The target is a coiled coil domain-containing protein from Cyanophyceae.

Target sequence: MNMPTETKQAYQEKVKAQLDKLNAQIDELKAKADQAKADASVEFNTKLEELYTRRDAAQAKFAEMQQASEDAWHEIREGFENAWNELGKAFENAQRQFGQ

Starting nanobody, numbered sequentially: QVQLVESGGGLVQAGGSLRLSCAASGFTYSIQPVAWYRQAPGKEREWVAAINLGDGTTRYADSVKGRFTISRDNAKNTVYLQMNSLKPEDTAVYYCNVEALNRAGILYFYWGQGTQVTVSA

Predicted structure:
Amino acid sequence: MNMPTETKQAYQEKVKAQLDKLNAQIDELKAKADQAKADASVEFNTKLEELYTRRDAAQAKFAEMQQASEDAWHEIREGFENAWNELGKAFENAQRQFGQ
Amino acid sequence: QVQLVESGGGLVQAGGSLRLSCAASGFTYSIQPVAWYRQAPGKEREWVAAINLGDGTTRYADSVKGRFTISRDNAKNTVYLQMNSLKPEDTAVYYCNVEALNRAGILYFYWGQGTQVTVSA
């Protein structure tokens, strides 16, 4: 169980691992699209651009949370979690659009 | 769409009891941890209690041990926080929180909008 005062570091480690995993999945998706020489439809390219935008937003919020004091990090955590959830939705949308 | 809805808050005199509910819709619980947090005005949000829906294991912050009980009703997709022997210091907005993996293995974070608990002296 993650105690908020003892778990900022554990929370950030968990989130970093999830970011690394999703980044790898995004890279794989892009590579498969490139390899198929899919002139990615306008829809797919639009989804991919949204995905990169959401990834950048989530990573920026994560960096902000890492710099925050113990007193402030929970408020920033909420903003990060919102950005993260939007990134997850964008990835699912891009994944569906490409081929499955 | 996924929603968490807290209910059961209110005004109660010190020494009284309240039972809070956190009802989930839009996904099926199975093994996720569910936690209660609270936030008093001008203070940092703090963890209160948690339950692992898979095995029923519970944990409590020291400040509420012996007074609060977290429990679940799997059939209703609902987690409860029974709060007894309430003190003015328990006055806060109470939130429930869930971390859930979707079918693609992507972690999502959900918070309810909170329910106000006010304990008068």

Every structure and binding outcome here is a computer prediction, with nothing measured at the bench.

We begin by changing the binder at two places, Ala35Val in CDR1 and Phe109Trp in CDR3. Ala35 grazes the target's Met1, while Phe109 packs against its Glu81 and Trp84 and hydrogen-bonds through the backbone to its Asn85. Relative to the incumbent, our best design so far, the pair weakens the predicted association. No reliable complex emerges. Both side chains grow, so crowding at either site is plausible.

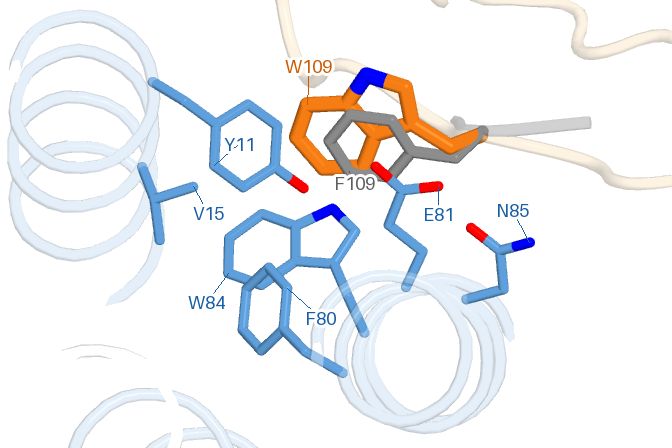
Phe109Trp near the target's Glu81, Trp84 and Asn85, with the old side chain gray, the new one orange and target residues blue. Only one of the repeated predictions is pictured each time, with dashes for its possible hydrogen bonds; the text counts only contacts that most of the models share.

Next come Asn102Phe and Tyr108Arg in CDR3. Both original residues hydrogen-bond to the target's Glu92; the tyrosine also lies against the target's Asn85 and Gly88 and bonds to the backbone of Gly88 and Lys89. When these changes are introduced, predicted binding is greatly weakened. The binder's placement becomes uncertain, perhaps because one site loses a polar amide and the other a flat ring.

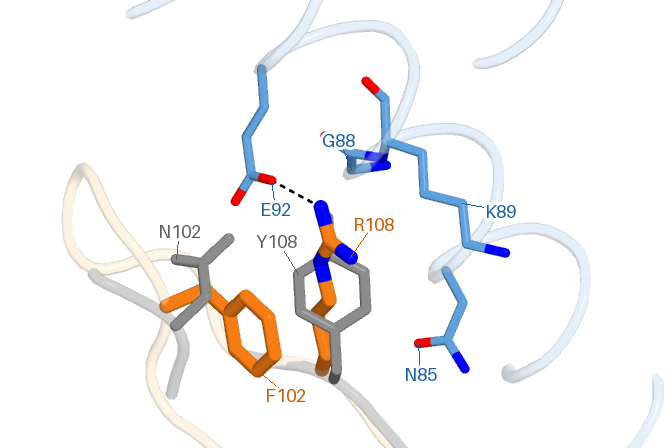
Tyr108Arg and Asn102Phe beside the target's Asn85, Gly88, Lys89 and Glu92.

Now take Ile106Leu, at a CDR3 residue resting on the target's Phe91. Put simply, the binder is expected to stick about as before. The leucine turns to the target's Lys21 and Leu22, while binder Ala104 takes over Phe91. One hydrophobic contact seems to be traded for another, and the incumbent stays.

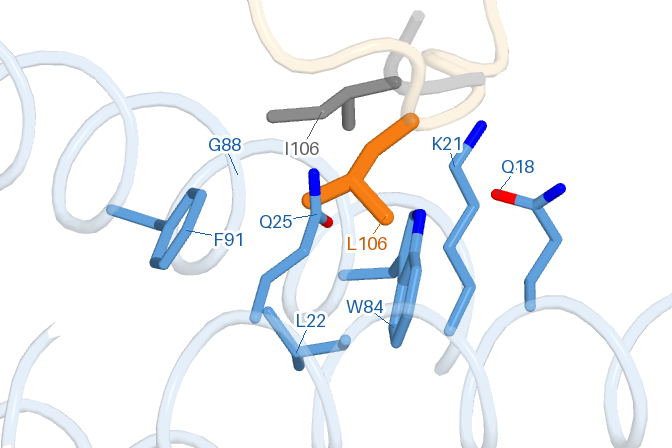
Ile106Leu among the target's Lys21, Leu22 and Phe91.

The following step pairs Leu107His with Tyr108Trp. Leu107, also in CDR3, packs on the target's Gln18 and makes a backbone hydrogen bond to its Trp84; Tyr108 covers the target's Asn85 and Gly88. This variant is predicted to bind far worse than the incumbent. We get no trustworthy arrangement to inspect, but histidine's polarity or tryptophan's bulk could be responsible.

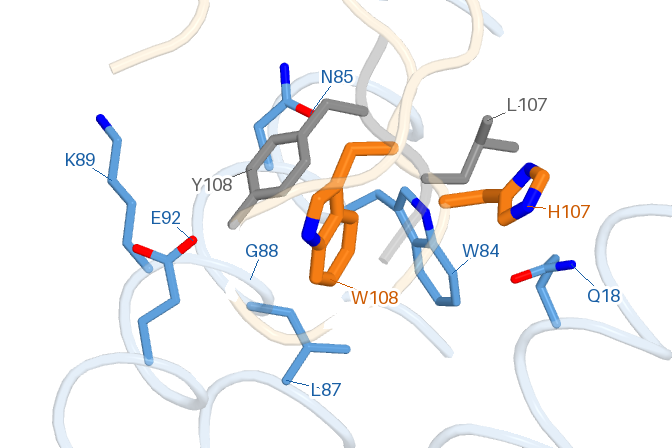
Tyr108Trp and Leu107His near the target's Gln18, Trp84, Asn85 and Gly88.

Consider Leu107Pro with Phe109Leu, replacing two residues that both contact the target's Trp84. Together they are predicted to be highly detrimental to binding. The complex is left poorly defined. Proline may distort a stretch of backbone that hydrogen-bonds to the target, and leucine lacks phenylalanine's broad face.

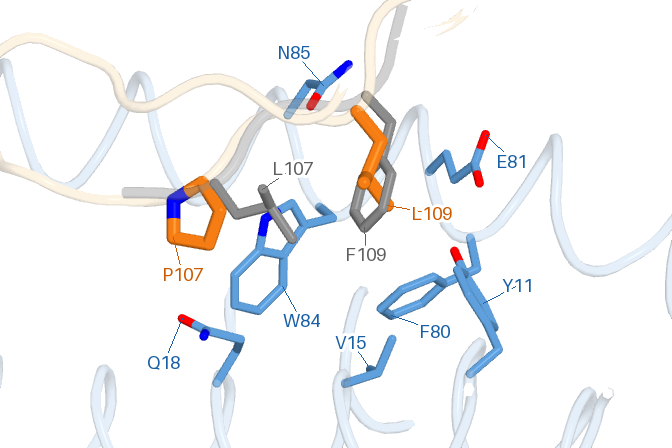
Phe109Leu and Leu107Pro near the target's Gln18, Glu81 and Trp84.

At the same positions, which lean on the target's Gln18, Glu81 and Trp84, we have Leu107Ser and Phe109Ile. These sharply weaken the modelled association. Again no dependable placement appears. Both side chains shrink, so lost packing surface is a reasonable suspect.

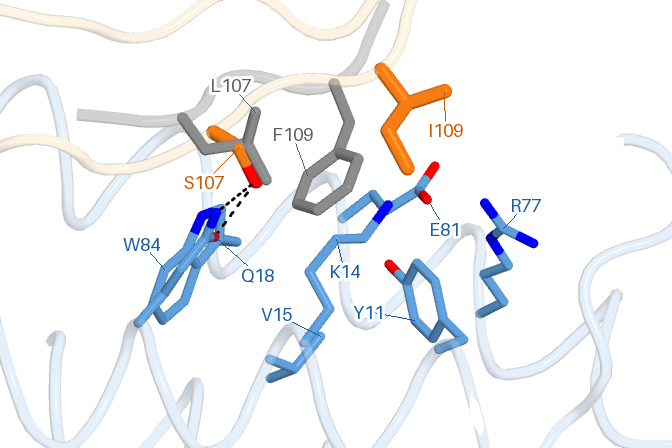
Phe109Ile and Leu107Ser near the target's Gln18, Glu81 and Trp84.

We turn to Asn102Tyr and Gly105Asp in CDR3. Asn102 hydrogen-bonds to the target's Glu92, and the backbone of Gly105 to its Lys21. With both introduced, computed binding is weakened, and the binder's position is unclear. The loop may need glycine's flexibility, or a ring may fit poorly at 102. Like every change so far, these are dropped.

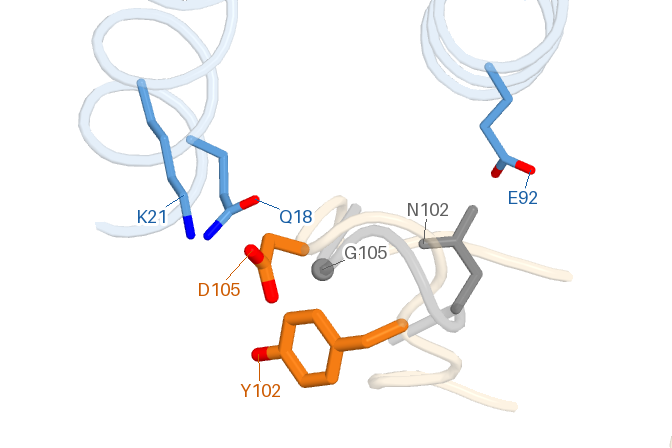
Gly105Asp and Asn102Tyr near the target's Gln18, Lys21 and Glu92.

Here Ile106Leu returns alongside Tyr108Phe. Ile106 touches the target's Phe91, and Tyr108 hydrogen-bonds to its Gly88, Lys89 and Glu92. The binder is now predicted to stick more tightly, and this becomes the incumbent. Leu106 packs on the target's Lys21, Leu22 and Phe91, and Phe108 on its Asn85, Gly88 and Glu92, without the tyrosine's hydrogen bonds. Binder Gly105 gains a backbone bond to the target's Gln18. Since Ile106Leu alone was neutral, removing the hydroxyl probably matters, possibly in concert with the leucine. A partly buried hydroxyl gives up its bonds to water, and its new ones may not repay that cost.

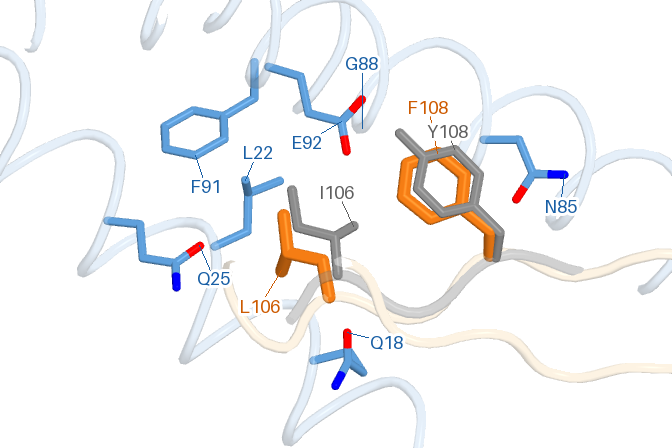
Tyr108Phe and Ile106Leu among the target's Leu22, Asn85, Gly88, Phe91 and Glu92.

Next are Arg59Val in CDR2 and Phe109His. The arginine lies against the target's Met3, the phenylalanine against its Glu81 and Trp84. Relative to the new incumbent, this variant is expected to bind much worse. It finds no convincing position. A smaller, more polar ring may suit Trp84 poorly, although losing the arginine could matter too.

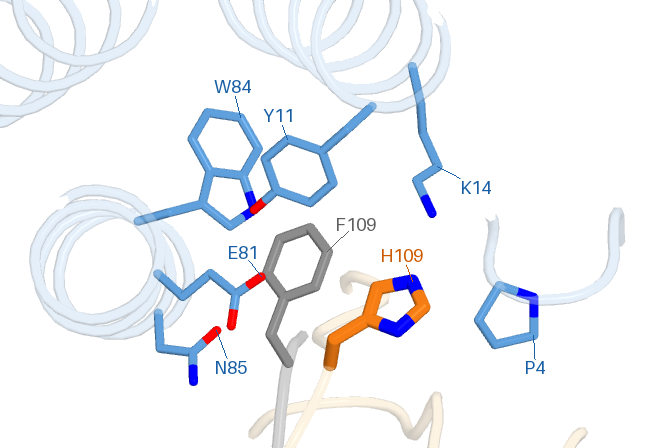
Phe109His, laid onto the earlier design's pose, near the target's Glu81, Trp84 and Asn85.

In CDR1, Pro33Ile changes a residue that sits against the target's Pro4. It is predicted to be beneficial for binding, and we carry it forward. Isoleucine reaches the target's Met1 and Met3 as well as Pro4, so broader hydrophobic contact with this tail is a likely reason. In the binder's framework, Tyr37 gains a hydrogen bond to the target's Arg77 and Arg45 a salt bridge to its Glu78, though binder Asn102 and Phe108 stop packing on the target's Glu92.

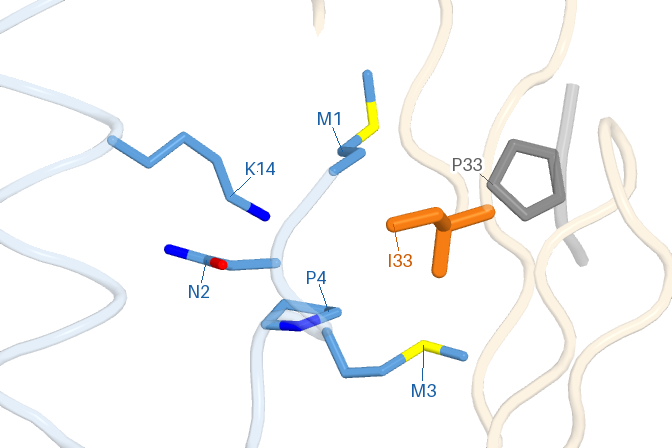
Pro33Ile beside the target's Met1, Met3 and Pro4.

Now Leu106Ile and Phe108Tyr restore two starting residues. Leu106 currently packs on the target's Lys21 and Leu22, and Phe108 on its Asn85 and Gly88. The pair greatly weakens the predicted association. Yet the tyrosine recovers its hydrogen bonds, and the isoleucine adds the target's Gln25 and Trp84. Binder Gly105, however, loses its bond to the target's Gln18, and binder Trp47 leaves the target's Thr5. The loop may sit less well despite its extra local contacts.

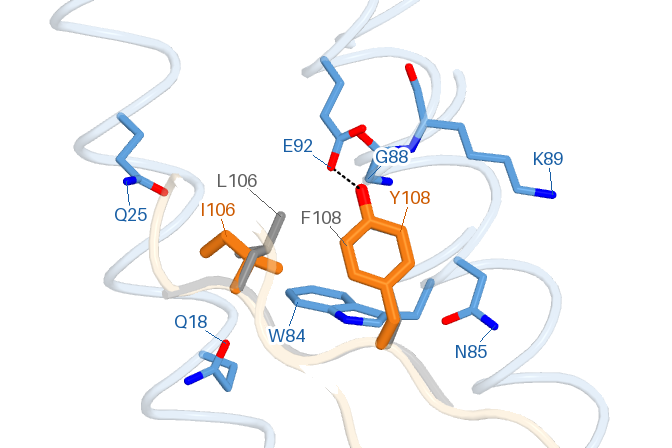
Leu106Ile and Phe108Tyr among the target's Gln25, Trp84, Gly88 and Glu92.

The next step combines Asn97Glu and Phe109Lys in CDR3. Asn97 only brushes the target's Arg77 and Glu81, whereas Phe109 packs on its Glu81 and Trp84. With these in place, modelled binding is much weaker. No credible complex forms. Opposite charges are nearby for both, but pairing with them may not make up for burying charge or losing the ring.

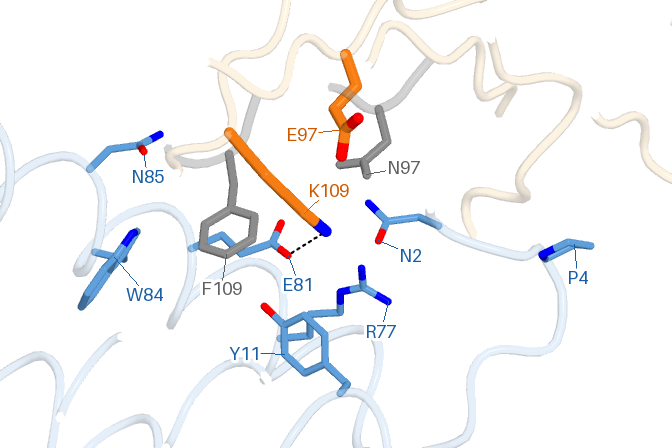
Phe109Lys and Asn97Glu near the target's Arg77, Glu81 and Trp84.

Then come Leu101Phe and Leu107Trp, both in CDR3. Leu101 hardly reaches the target's Met1; Leu107 packs on its Lys14 and Gln18, with backbone bonds to Gln18 and Trp84. The binder is expected to stick far less tightly. Phe101 remains marginal. Trp107 adds the target's Val15, but both it and binder Gly105 lose their backbone bonds to the target's Gln18, suggesting that the large ring displaces the loop.

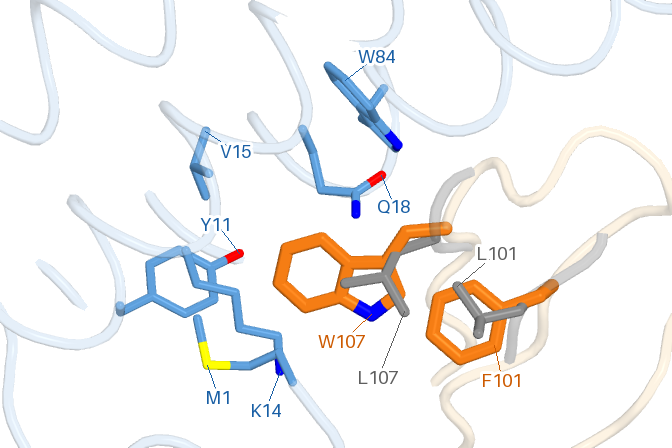
Leu107Trp and Leu101Phe near the target's Met1, Val15, Gln18 and Trp84.

Ile33Glu changes the residue lying against the target's Met1, Met3 and Pro4. This variant is predicted to bind far worse. Glutamate only skims the target's Asn2 and Pro4, and binder Trp47 loses the target's Thr5. A charged side chain seems a poor partner for this largely nonpolar tail, which fits the earlier gain from isoleucine.

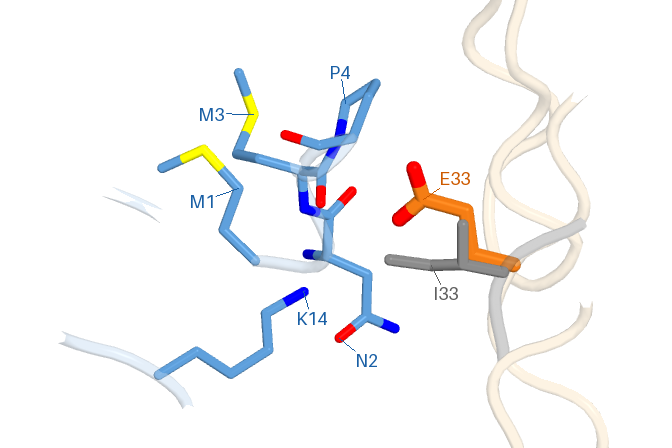
Ile33Glu beside the target's Met1, Asn2, Met3 and Pro4.

Take Tyr29Lys in CDR1 with Leu106Gln. Tyr29 packs on and hydrogen-bonds to the target's Glu92, and Leu106 lies against its Lys21 and Leu22. The combination is predicted to be roughly neutral, so the incumbent stays. Lys29 forms a salt bridge with the target's Glu92, while Gln106 hydrogen-bonds to its Gln25 and packs on its Phe91. Both sites may tolerate polar replacements that find partners, or a gain may cancel a loss.

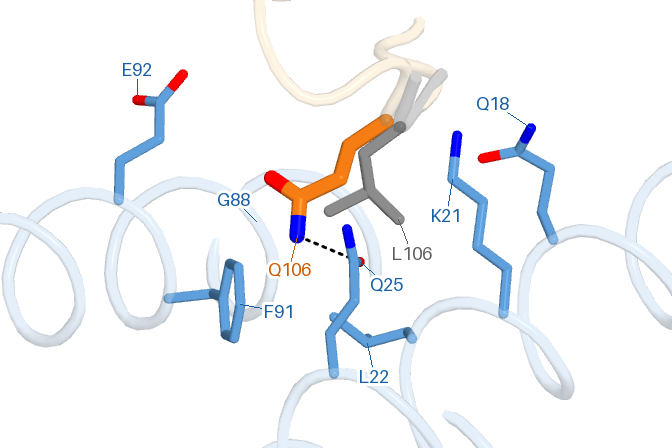
Leu106Gln among the target's Lys21, Leu22, Gln25 and Phe91.

We move to Asn52Asp in CDR2 and Ala104Gly in CDR3. Asn52 has slight contact with the target's Met1 and Met3, and the backbone of Ala104 hydrogen-bonds to its Gln25. The pair strengthens the predicted association, and both are kept. Asp52 has no consistent partner on the target, and Gly104 retains the same bond, so the contacts do not explain the gain. Glycine might ease the loop's turn, but neither change is tested alone.

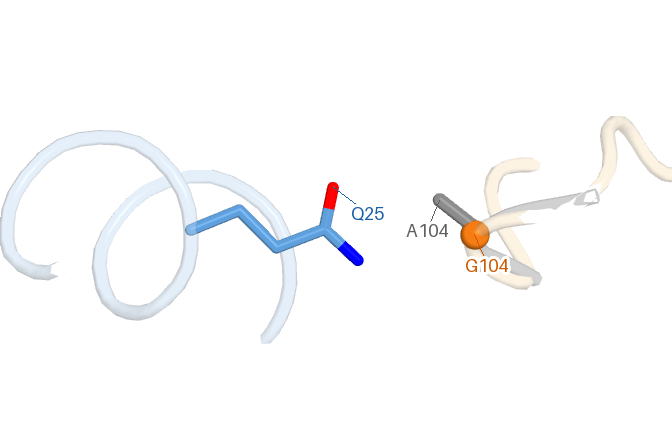
Ala104Gly beside the target's Gln25.

Phe108Val replaces the ring lying on the target's Asn85 and Gly88. When it is introduced, predicted binding is greatly weakened. Valine keeps only Asn85, and the loop rearranges: binder Asn102 shifts its hydrogen bond from the target's Glu92 to Gly88, and binder Gly105 lets go of the target's Gln18. Glycine leaves a flat patch on a helix, which a ring can cover and valine is probably too short to reach.

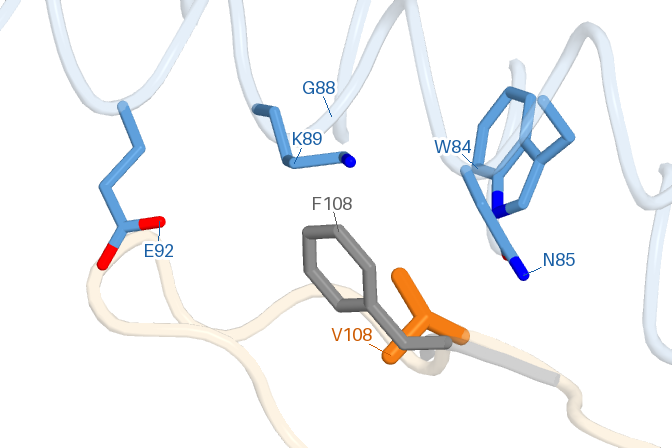
Phe108Val near the target's Asn85, Gly88 and Glu92.

Next, Asp52Met accompanies Phe109Lys. Asp52 has no regular contact with the target, while Phe109 packs on the target's Glu81 and Trp84. The binder is expected to stick much less tightly, and its position cannot be pinned down. Lysine at 109 has now fared badly with different companions, which casts suspicion on it without isolating it.

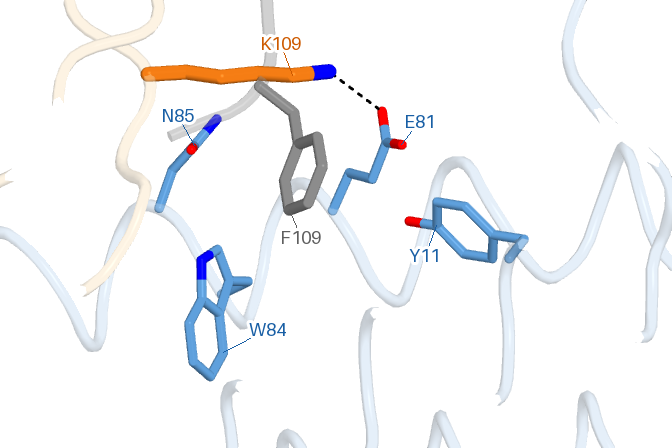
Phe109Lys near the target's Glu81, Trp84 and Asn85.

Now consider Asp52Asn with Phe108Tyr. The aspartate makes no lasting target contact, and the phenylalanine covers the target's Asn85 and Gly88. Relative to the incumbent, this variant is predicted to bind worse. Asn52 packs on the target's Met3, and Tyr108 again hydrogen-bonds to its Gly88, Lys89 and Glu92. The result fits an unhelpful hydroxyl, though position 52 may contribute.

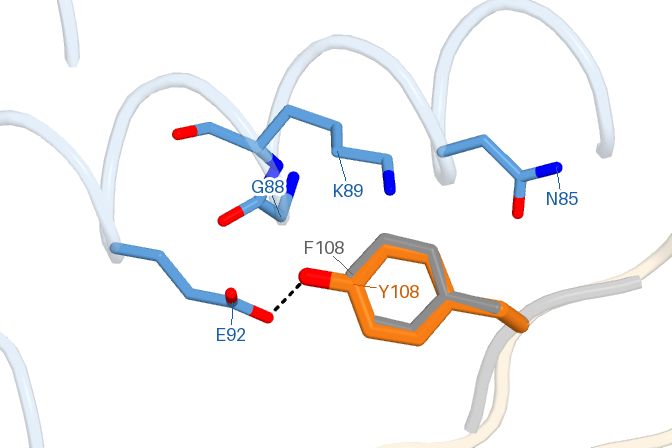
Phe108Tyr near the target's Asn85, Gly88, Lys89 and Glu92.

The best design overall therefore carries Pro33Ile, Asn52Asp, Ala104Gly, Ile106Leu and Tyr108Phe. It is predicted to bind far better than the start, with a confidently modelled interface.

Final sequence: QVQLVESGGGLVQAGGSLRLSCAASGFTYSIQIVAWYRQAPGKEREWVAAIDLGDGTTRYADSVKGRFTISRDNAKNTVYLQMNSLKPEDTAVYYCNVEALNRGGLLFFYWGQGTQVTVSA

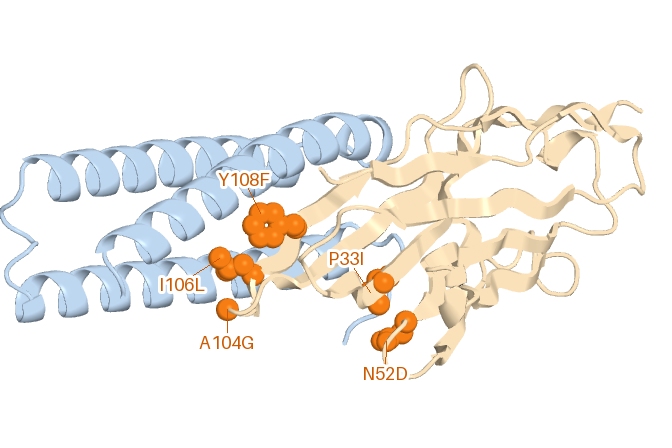
The whole final complex, with the target pale blue, the binder pale orange and side chains that differ from the start as orange spheres.

So what does this target want? The predictions favor a CDR3 that spans its helices, with backbone hydrogen bonds to the target's Gln18, Gln25, Trp84 and Asn85. They favor binder glycines at 104 and 105, leucine at 107 against the target's Lys14 and Gln18, phenylalanine at 108 over its Gly88, and phenylalanine at 109 against its Glu81 and Trp84. Binder position 106 appears more forgiving, with leucine retained. Near the target's tail, they favor isoleucine at binder position 33, and aspartate at 52 comes along without a clear role.

Polar contacts complete the modelled interface: binder Tyr29 and Asn102 with the target's Glu92, binder Glu99 with the target's Lys14, and binder Tyr37 and Trp111 with the target's Arg77 and Glu81, respectively.

The predictions argue against glutamate at binder position 33 and against valine or, less directly, tyrosine at 108. They also discourage replacing the binder's Leu107 or Phe109, although those were only ever changed in pairs. Above all, they seem to favor side chains that fit the surface and preserve the loop's backbone bonds over those that merely add contacts.